Interviewer: A phenylalanine stands out in this site, its ring lying between the first and third helices of a minibinder. It belongs to a DUF7674 domain-containing protein from Fluviicola.

The target sequence is: MMRNRNNYRRMNHLAELTKQYVLKGNFKRVNDCFAIAEHQLRTGSSEMKNAVVNGFLFSYSCFMEMNRAALNIPLPELLEKEYVKQVNAFGV

The binder starts as: MSEKEREVREAKEFMADVAEDIVRDFPPEKQPKARKELEELLKEHAGLIKKAAKEKGLSLEELKRILDDILQHFLGGVMKIVRKLA

Predicted complex (target, then binder):
Amino acid sequence: MMRNRNNYRRMNHLAELTKQYVLKGNFKRVNDCFAIAEHQLRTGSSEMKNAVVNGFLFSYSCFMEMNRAALNIPLPELLEKEYVKQVNAFGV
Amino acid sequence: MSEKEREVREAKEFMADVAEDIVRDFPPEKQPKARKELEELLKEHAGLIKKAAKEKGLSLEELKRILDDILQHFLGGVMKIVRKLA
């Protein structure tokens, strides 16, 4: 298992920041957070990529289910691909 | 601690971390029900991990694959609880 609790906590923290920016309506900062996550999907270690998917994206996906405002903010390309894959894998 | 024991511990810690993080995202009035459902999901999947850890003859890589499958199923269950209670 390519799980790293430290990398998970870092990506979960990024998700928390993103959620706060969504709630404040600071969409510039939301997109900055997305860009950080996408950079790690492109260039990060396997452990960091796993942390992005399971820490950042999963947490933000659950937030999207709870908060209609987040549903109106488009995910950038790589995060969107991973989101669709995640939803298909869960059968939801 | 063996590598297998480390993988088992880390899988359990991951599930617990996810559950705790998700409960906090709910409005306070929904948190007791969310916690109850997520704790039941945790118990179920911890049992599956325990069963996998006891299976004799597994290579480290085979165990890692089984744990990955259990964790993916767990995350799917979390999302279903979120959709139900949100």
């Amino acid at each position: 298992m390519m799980r790293n609790r430290n990398n998970y906590r870092r990506m979960n923290h990024l998700a928390e920041l993103t959620k706060q920016y969504v709630l404040k309506g600071n969409f510039k900062r939301v997109n900055d957070c997305f860009a950080i996550a996408e950079h790690q999907l492109r260039t990060g270690s396997s452990e960091m990529k796993n942390a992005v998917v399971n820490g950042f994206l999963f947490s933000y996906s659950c937030f999207m289910e709870m908060n209609r405002a987040a549903l109106n903010i488009p995910l950038p390309e790589l995060l969107e691909k991973e989101y669709v894959k995640q939803v298909n894998a869960f059968g939801v | 601690m063996s590598e297998k024991e480390r993988e088992v511990r880390e899988a359990k810690e991951f599930m617990a971390d996810v559950a705790e993080d998700i409960v906090r995202d709910f409005p306070p009035e929904k948190q007791p029900k969310a916690r109850k459902e997520l704790e039941e999901l945790l118990k179920e999947h911890a049992g599956l991990i325990k069963k996998a850890a006891k299976e004799k003859g597994l290579s480290l890589e085979e165990l890692k694959r089984i744990l990955d499958d259990i964790l993916q199923h767990f995350l799917g269950g979390v999302m279903k609880i979120v959709r139900k209670l949100a």

What surrounds that ring?

Designer: It is the target's F58, which forms a hydrophobic patch with C62, M66, F90 and V92. The binder's third helix covers much of this, while its first runs past target R5, Y8 and K19. All structures and binding effects here are computed predictions, not measurements.

Interviewer: Start with the binder mutations E7A and E10K.

Designer: E7 forms a salt bridge with target R3, which E10 grazes. The mutant ranks higher and becomes the current lead. Neither new residue holds a steady target contact, so the contacts don't explain the gain.

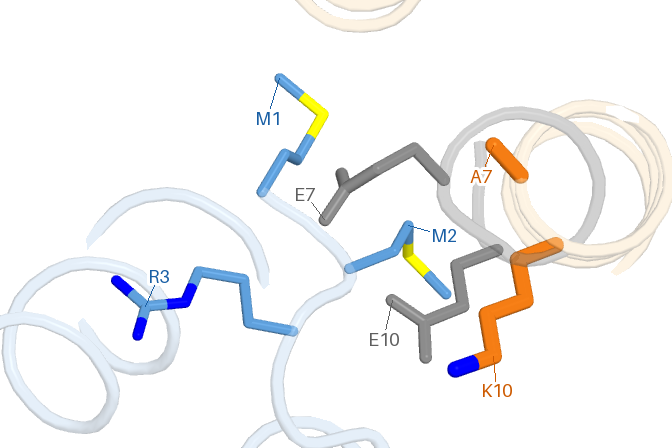
E10K and E7A near target M1, M2 and R3, with old side chains gray, new ones orange and target residues blue. Dashes in these pictures mark polar contacts in a single prediction; the text follows the consensus of the predictions, so the two can differ.

Interviewer: What about K10M, F14N, L71V and K80E together?

Designer: F14 rests on target M2 and Y8, and K80 on V92; the other two make no steady contact. This set is predicted to impair binding. The pose shifts, N14 keeps only Y8, and E80 leaves V92. Lost nonpolar contact may outweigh new contacts with target R9 and N54.

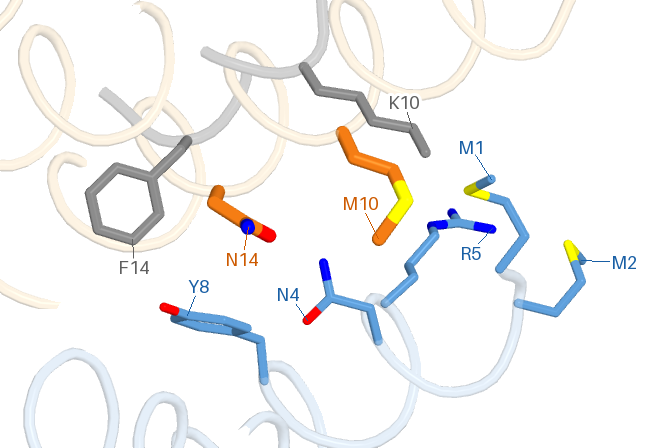
F14N and K10M near target M2, R5 and Y8.

Interviewer: And E13D, D25K, D68E and L75I?

Designer: E13 pairs with target R5. D25 pairs with K19, touches M66 and lies near the like-charged E16. D68 brushes M1, and L75 lies on F58 and F90. The mutant is far less likely to bind, by the model, and has no reliable pose. Placing lysine beside target K19 could contribute, but nothing isolates it.

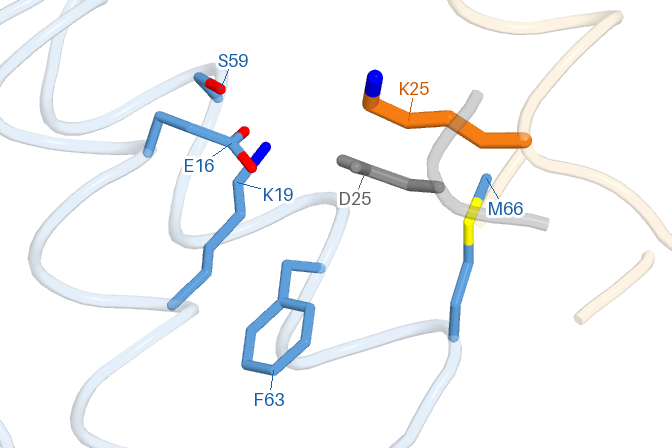
D25K with target E16, K19 and M66.

Interviewer: Suppose the only change is D25P, at that partner of target K19.

Designer: It ranks far lower. P25 still touches target M66 but loses K19, and contacts gained elsewhere with Y8 and N54 don't compensate. The missing salt bridge probably matters, and proline, lacking a backbone amide hydrogen, may also disturb the helix.

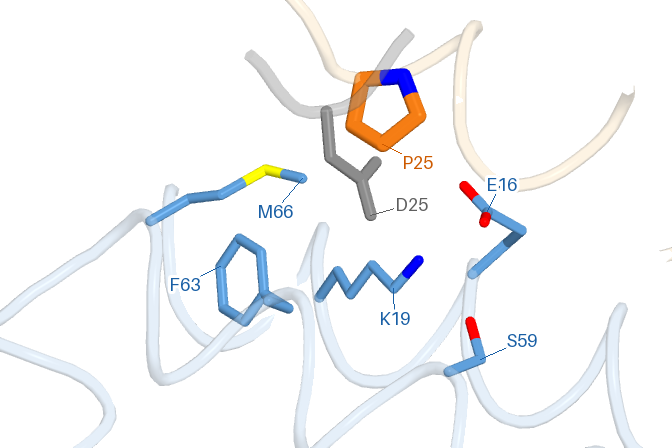
D25P with target E16, K19 and M66.

Interviewer: L75R changes the leucine lying on target F58 and F90.

Designer: That is predicted to improve binding, and it becomes the current lead. R75 keeps both rings and reaches target N54, though binder M79 loses S61, C62 and E65. Arginine plausibly suits this border, with a stem that covers aromatic rings and a polar tip compatible with asparagine.

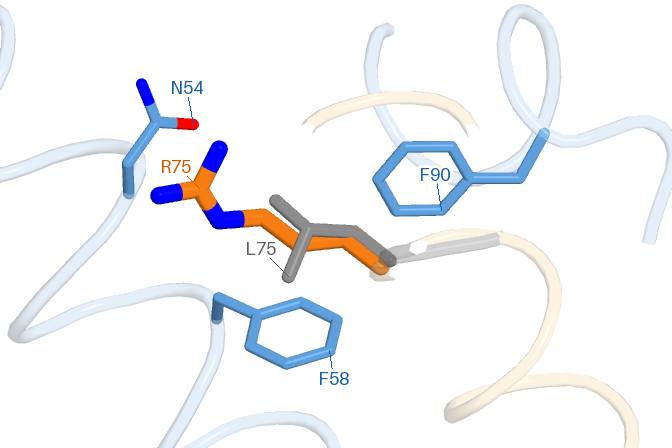
L75R with target N54, F58 and F90.

Interviewer: Does A7E, restoring the original glutamate, make a difference?

Designer: A7 only skims target M1, and the mutant ranks about level, so alanine stays. E7 finds no steady partner, suggesting that its original salt bridge matters little here.

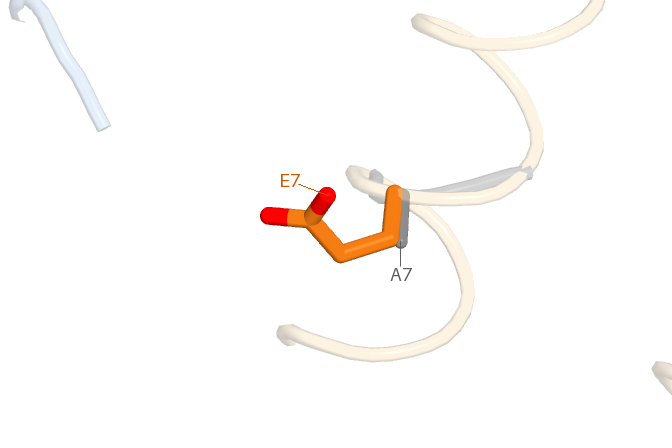
A7E, with no target residue close enough to be drawn.

Interviewer: How does R75M fare?

Designer: R75 lies against target N54, F58 and F90, and replacing it is expected to reduce affinity. M75 touches the same residues, and binder V18 and M79 even gain contacts, so contacts alone don't explain it. Since arginine outranks both leucine and methionine, I infer that its charged tip helps.

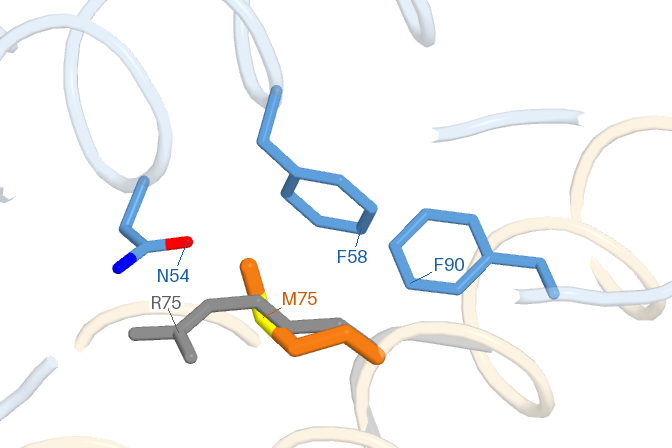
R75M with target N54, F58 and F90.

Interviewer: Take D68N with A86V.

Designer: D68 brushes target M1, while A86, at the binder's tip, grazes E65 and M66. Predicted binding is essentially unchanged, and neither is kept. N68 has no steady contact and V86 settles on M66, perhaps too peripherally to count.

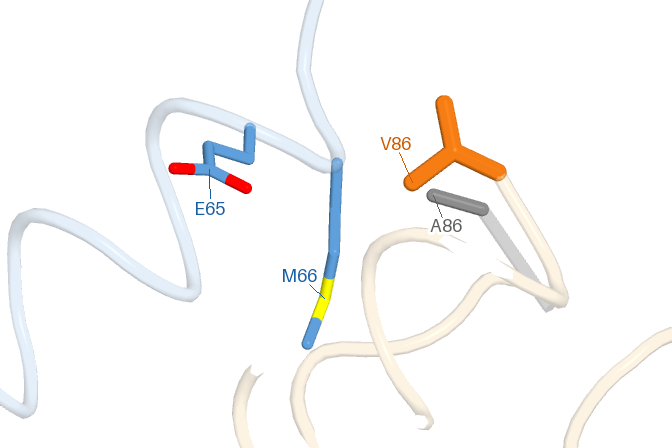
A86V with target E65 and M66.

Interviewer: What happens with A7V, V78A, K80L and R83Q?

Designer: A7 skims target M1, V78 sits on F58, and K80 on V92. R83 lies against E65 and V92, with a salt bridge to the first and a hydrogen bond to the second's backbone. The mutant is predicted to bind far more weakly. V7 reaches target M2, but A78 hardly meets F58, Q83 keeps only E65, and binder positions 79, 80 and 83 all lose V92. Uncovering hydrophobic surface is a likely cause, though no single mutation can be blamed.

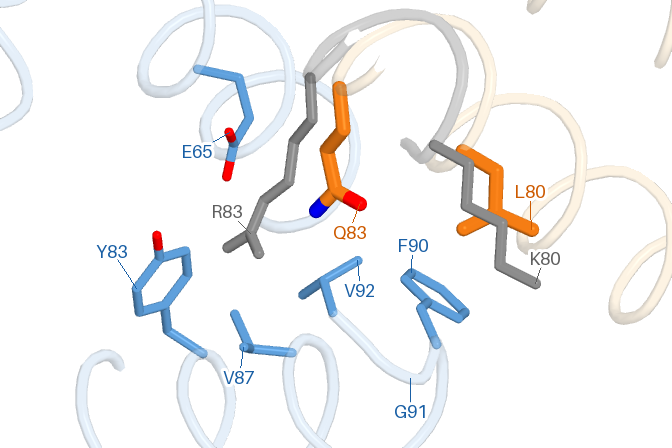
R83Q and K80L near target E65, F90 and V92.

Interviewer: And V82K by itself?

Designer: V82 nestles against target C62 and M66. With lysine, the design ranks far lower, and the model cannot place it with confidence. A long, charged side chain probably fits poorly against this nonpolar, sulfur-containing pair.

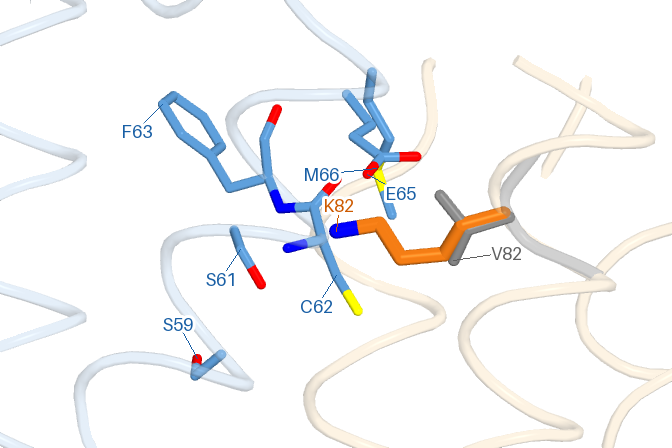
V82K laid onto the earlier design's pose, with target C62, E65 and M66.

Interviewer: What does D68N do alone?

Designer: D68 has just its faint contact with target M1, and expected affinity stays about the same. N68 holds no steady contact, so the charge seems dispensable. The current lead keeps D68.

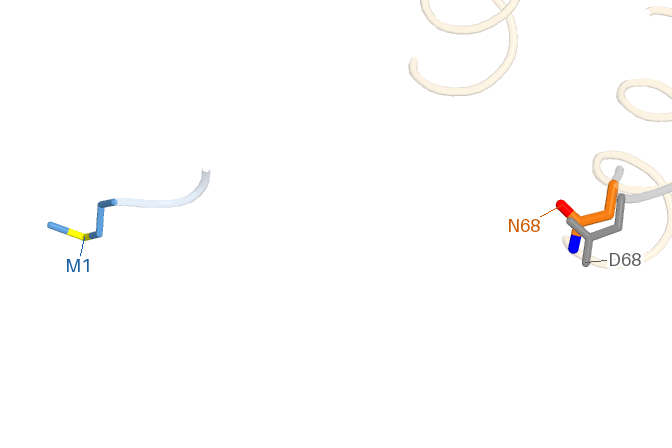
D68N with target M1.

Interviewer: D17N makes the same swap on the first helix.

Designer: D17 has no steady target contact in the current lead. The ranking hardly moves, and the mutation is dropped. N17 makes no contact either, so there is apparently little to lose or gain.

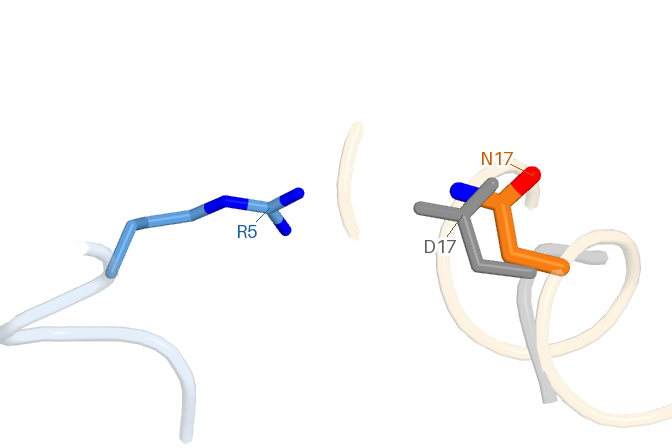
D17N with target R5.

Interviewer: Consider K10E, D17E, D21Q and R83L.

Designer: K10 touches target M2 and sits near the like-charged R5. D17 is unpaired, D21 lies close to the equally negative E16, and R83 holds E65 and V92. Together the mutations are expected to enhance affinity, and this becomes the current lead. E10 only grazes target R3, the longer E17 forms a salt bridge with R5, and Q21 hydrogen-bonds to N12, E16 and S59. L83 gives up arginine's polar bonds but still lies on E65 and V92. Relieved repulsion and new polar bonds may explain the gain, but the credit belongs to the set.

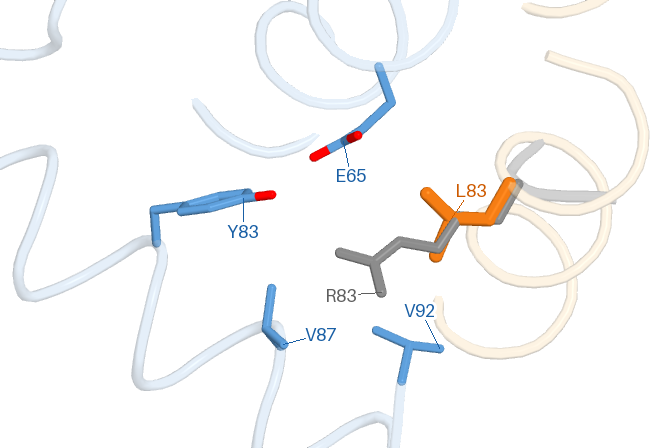
R83L with target E65 and V92.

Interviewer: What of D68F and G76I?

Designer: D68 faintly touches target M1, as G76 does F90. The pair is predicted to impair binding and is left out. F68 just reaches target N54 and I76 lies on F90, but binder R75 loses F90, and M79 loses F58 and V92 while gaining S61. The added bulk may displace more useful contacts.

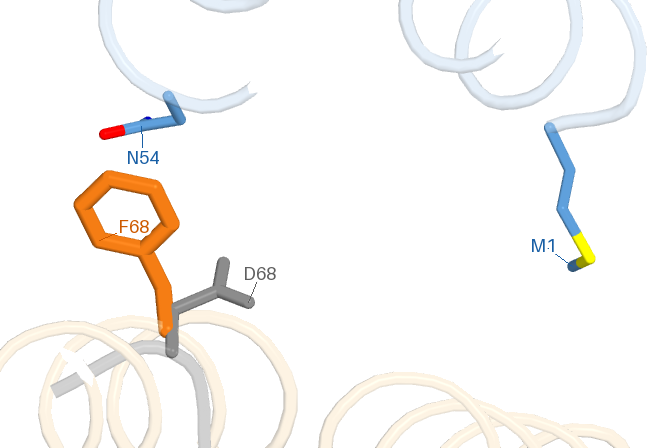
D68F with target M1 and N54.

Interviewer: How about A11W and L71I?

Designer: A11 has no steady contact, and L71 brushes target R3. The mutant is about as likely to bind, by the model, so the current lead stands. W11 reaches target M2, and I71 has no lasting partner. The target's N-terminal loop may be too flexible to reward contact.

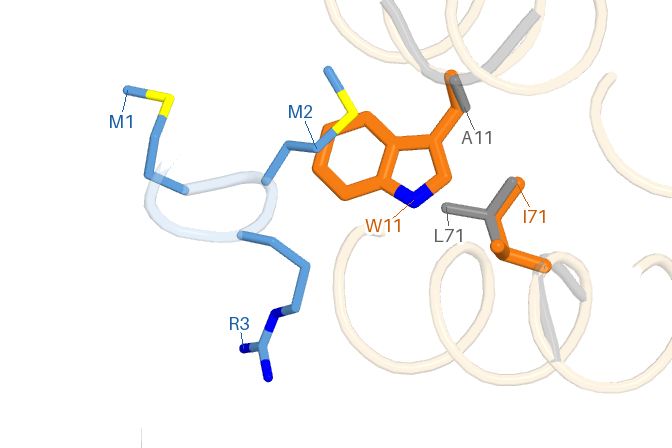
A11W and L71I near target M1, M2 and R3.

Interviewer: And E10I with F26Y?

Designer: E10 grazes target R3, and F26 rests on M66. Predicted binding changes little, and neither is adopted. I10 skims target R5, Y26 keeps M66, and binder I22 and V82 pick up M66 and E65, respectively. Either ring seems able to cover the methionine.

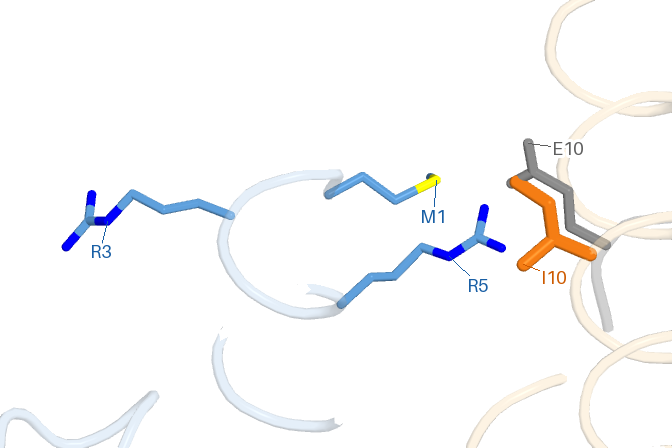
E10I with target M1, R3 and R5.

Interviewer: Which design is best overall?

Designer: The one carrying E7A, D17E, D21Q, L75R and R83L, with position 10 back at glutamate. It ranks far higher than the start, and its predicted interface is confident.

Its sequence is: MSEKERAVREAKEFMAEVAEQIVRDFPPEKQPKARKELEELLKEHAGLIKKAAKEKGLSLEELKRILDDILQHFRGGVMKIVLKLA

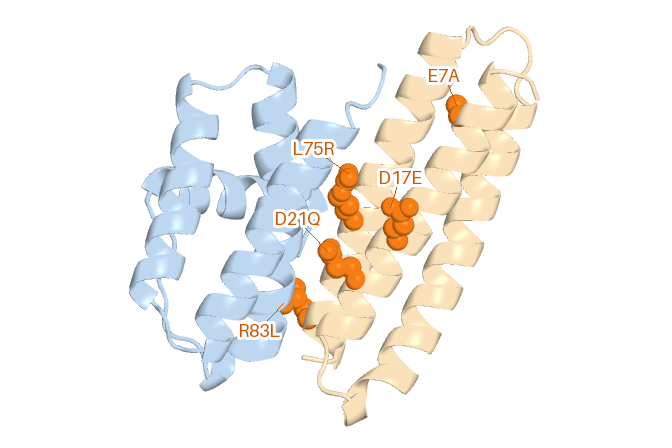
The final complex, with the target pale blue, the binder pale orange and side chains that differ from the start as orange spheres.

Interviewer: So what does this target want from a binder?

Designer: The predictions favor a covered hydrophobic patch with matched polar groups around it. Binder V78 and M79 cover target F58, with M79 also reaching F90 and V92, while I22, F26 and V82 cover C62 and M66. K80 and L83 lie against V92. At position 75, where the target's rings meet N54, arginine is preferred to leucine or methionine.

Along the first helix, the favored design has aromatic F14 on target Y8, acidic E17 and D25 opposite R5 and K19, and neutral, hydrogen-bonding Q21 beside E16, although E17 and Q21 are supported only as part of a set.

The predictions argue against lysine at binder position 82 and proline at 25 and, less directly, against uncovering target F58 and V92 or adding bulk at binder positions 68 and 76 together. Extra contact with the target's N-terminal loop appears to offer little.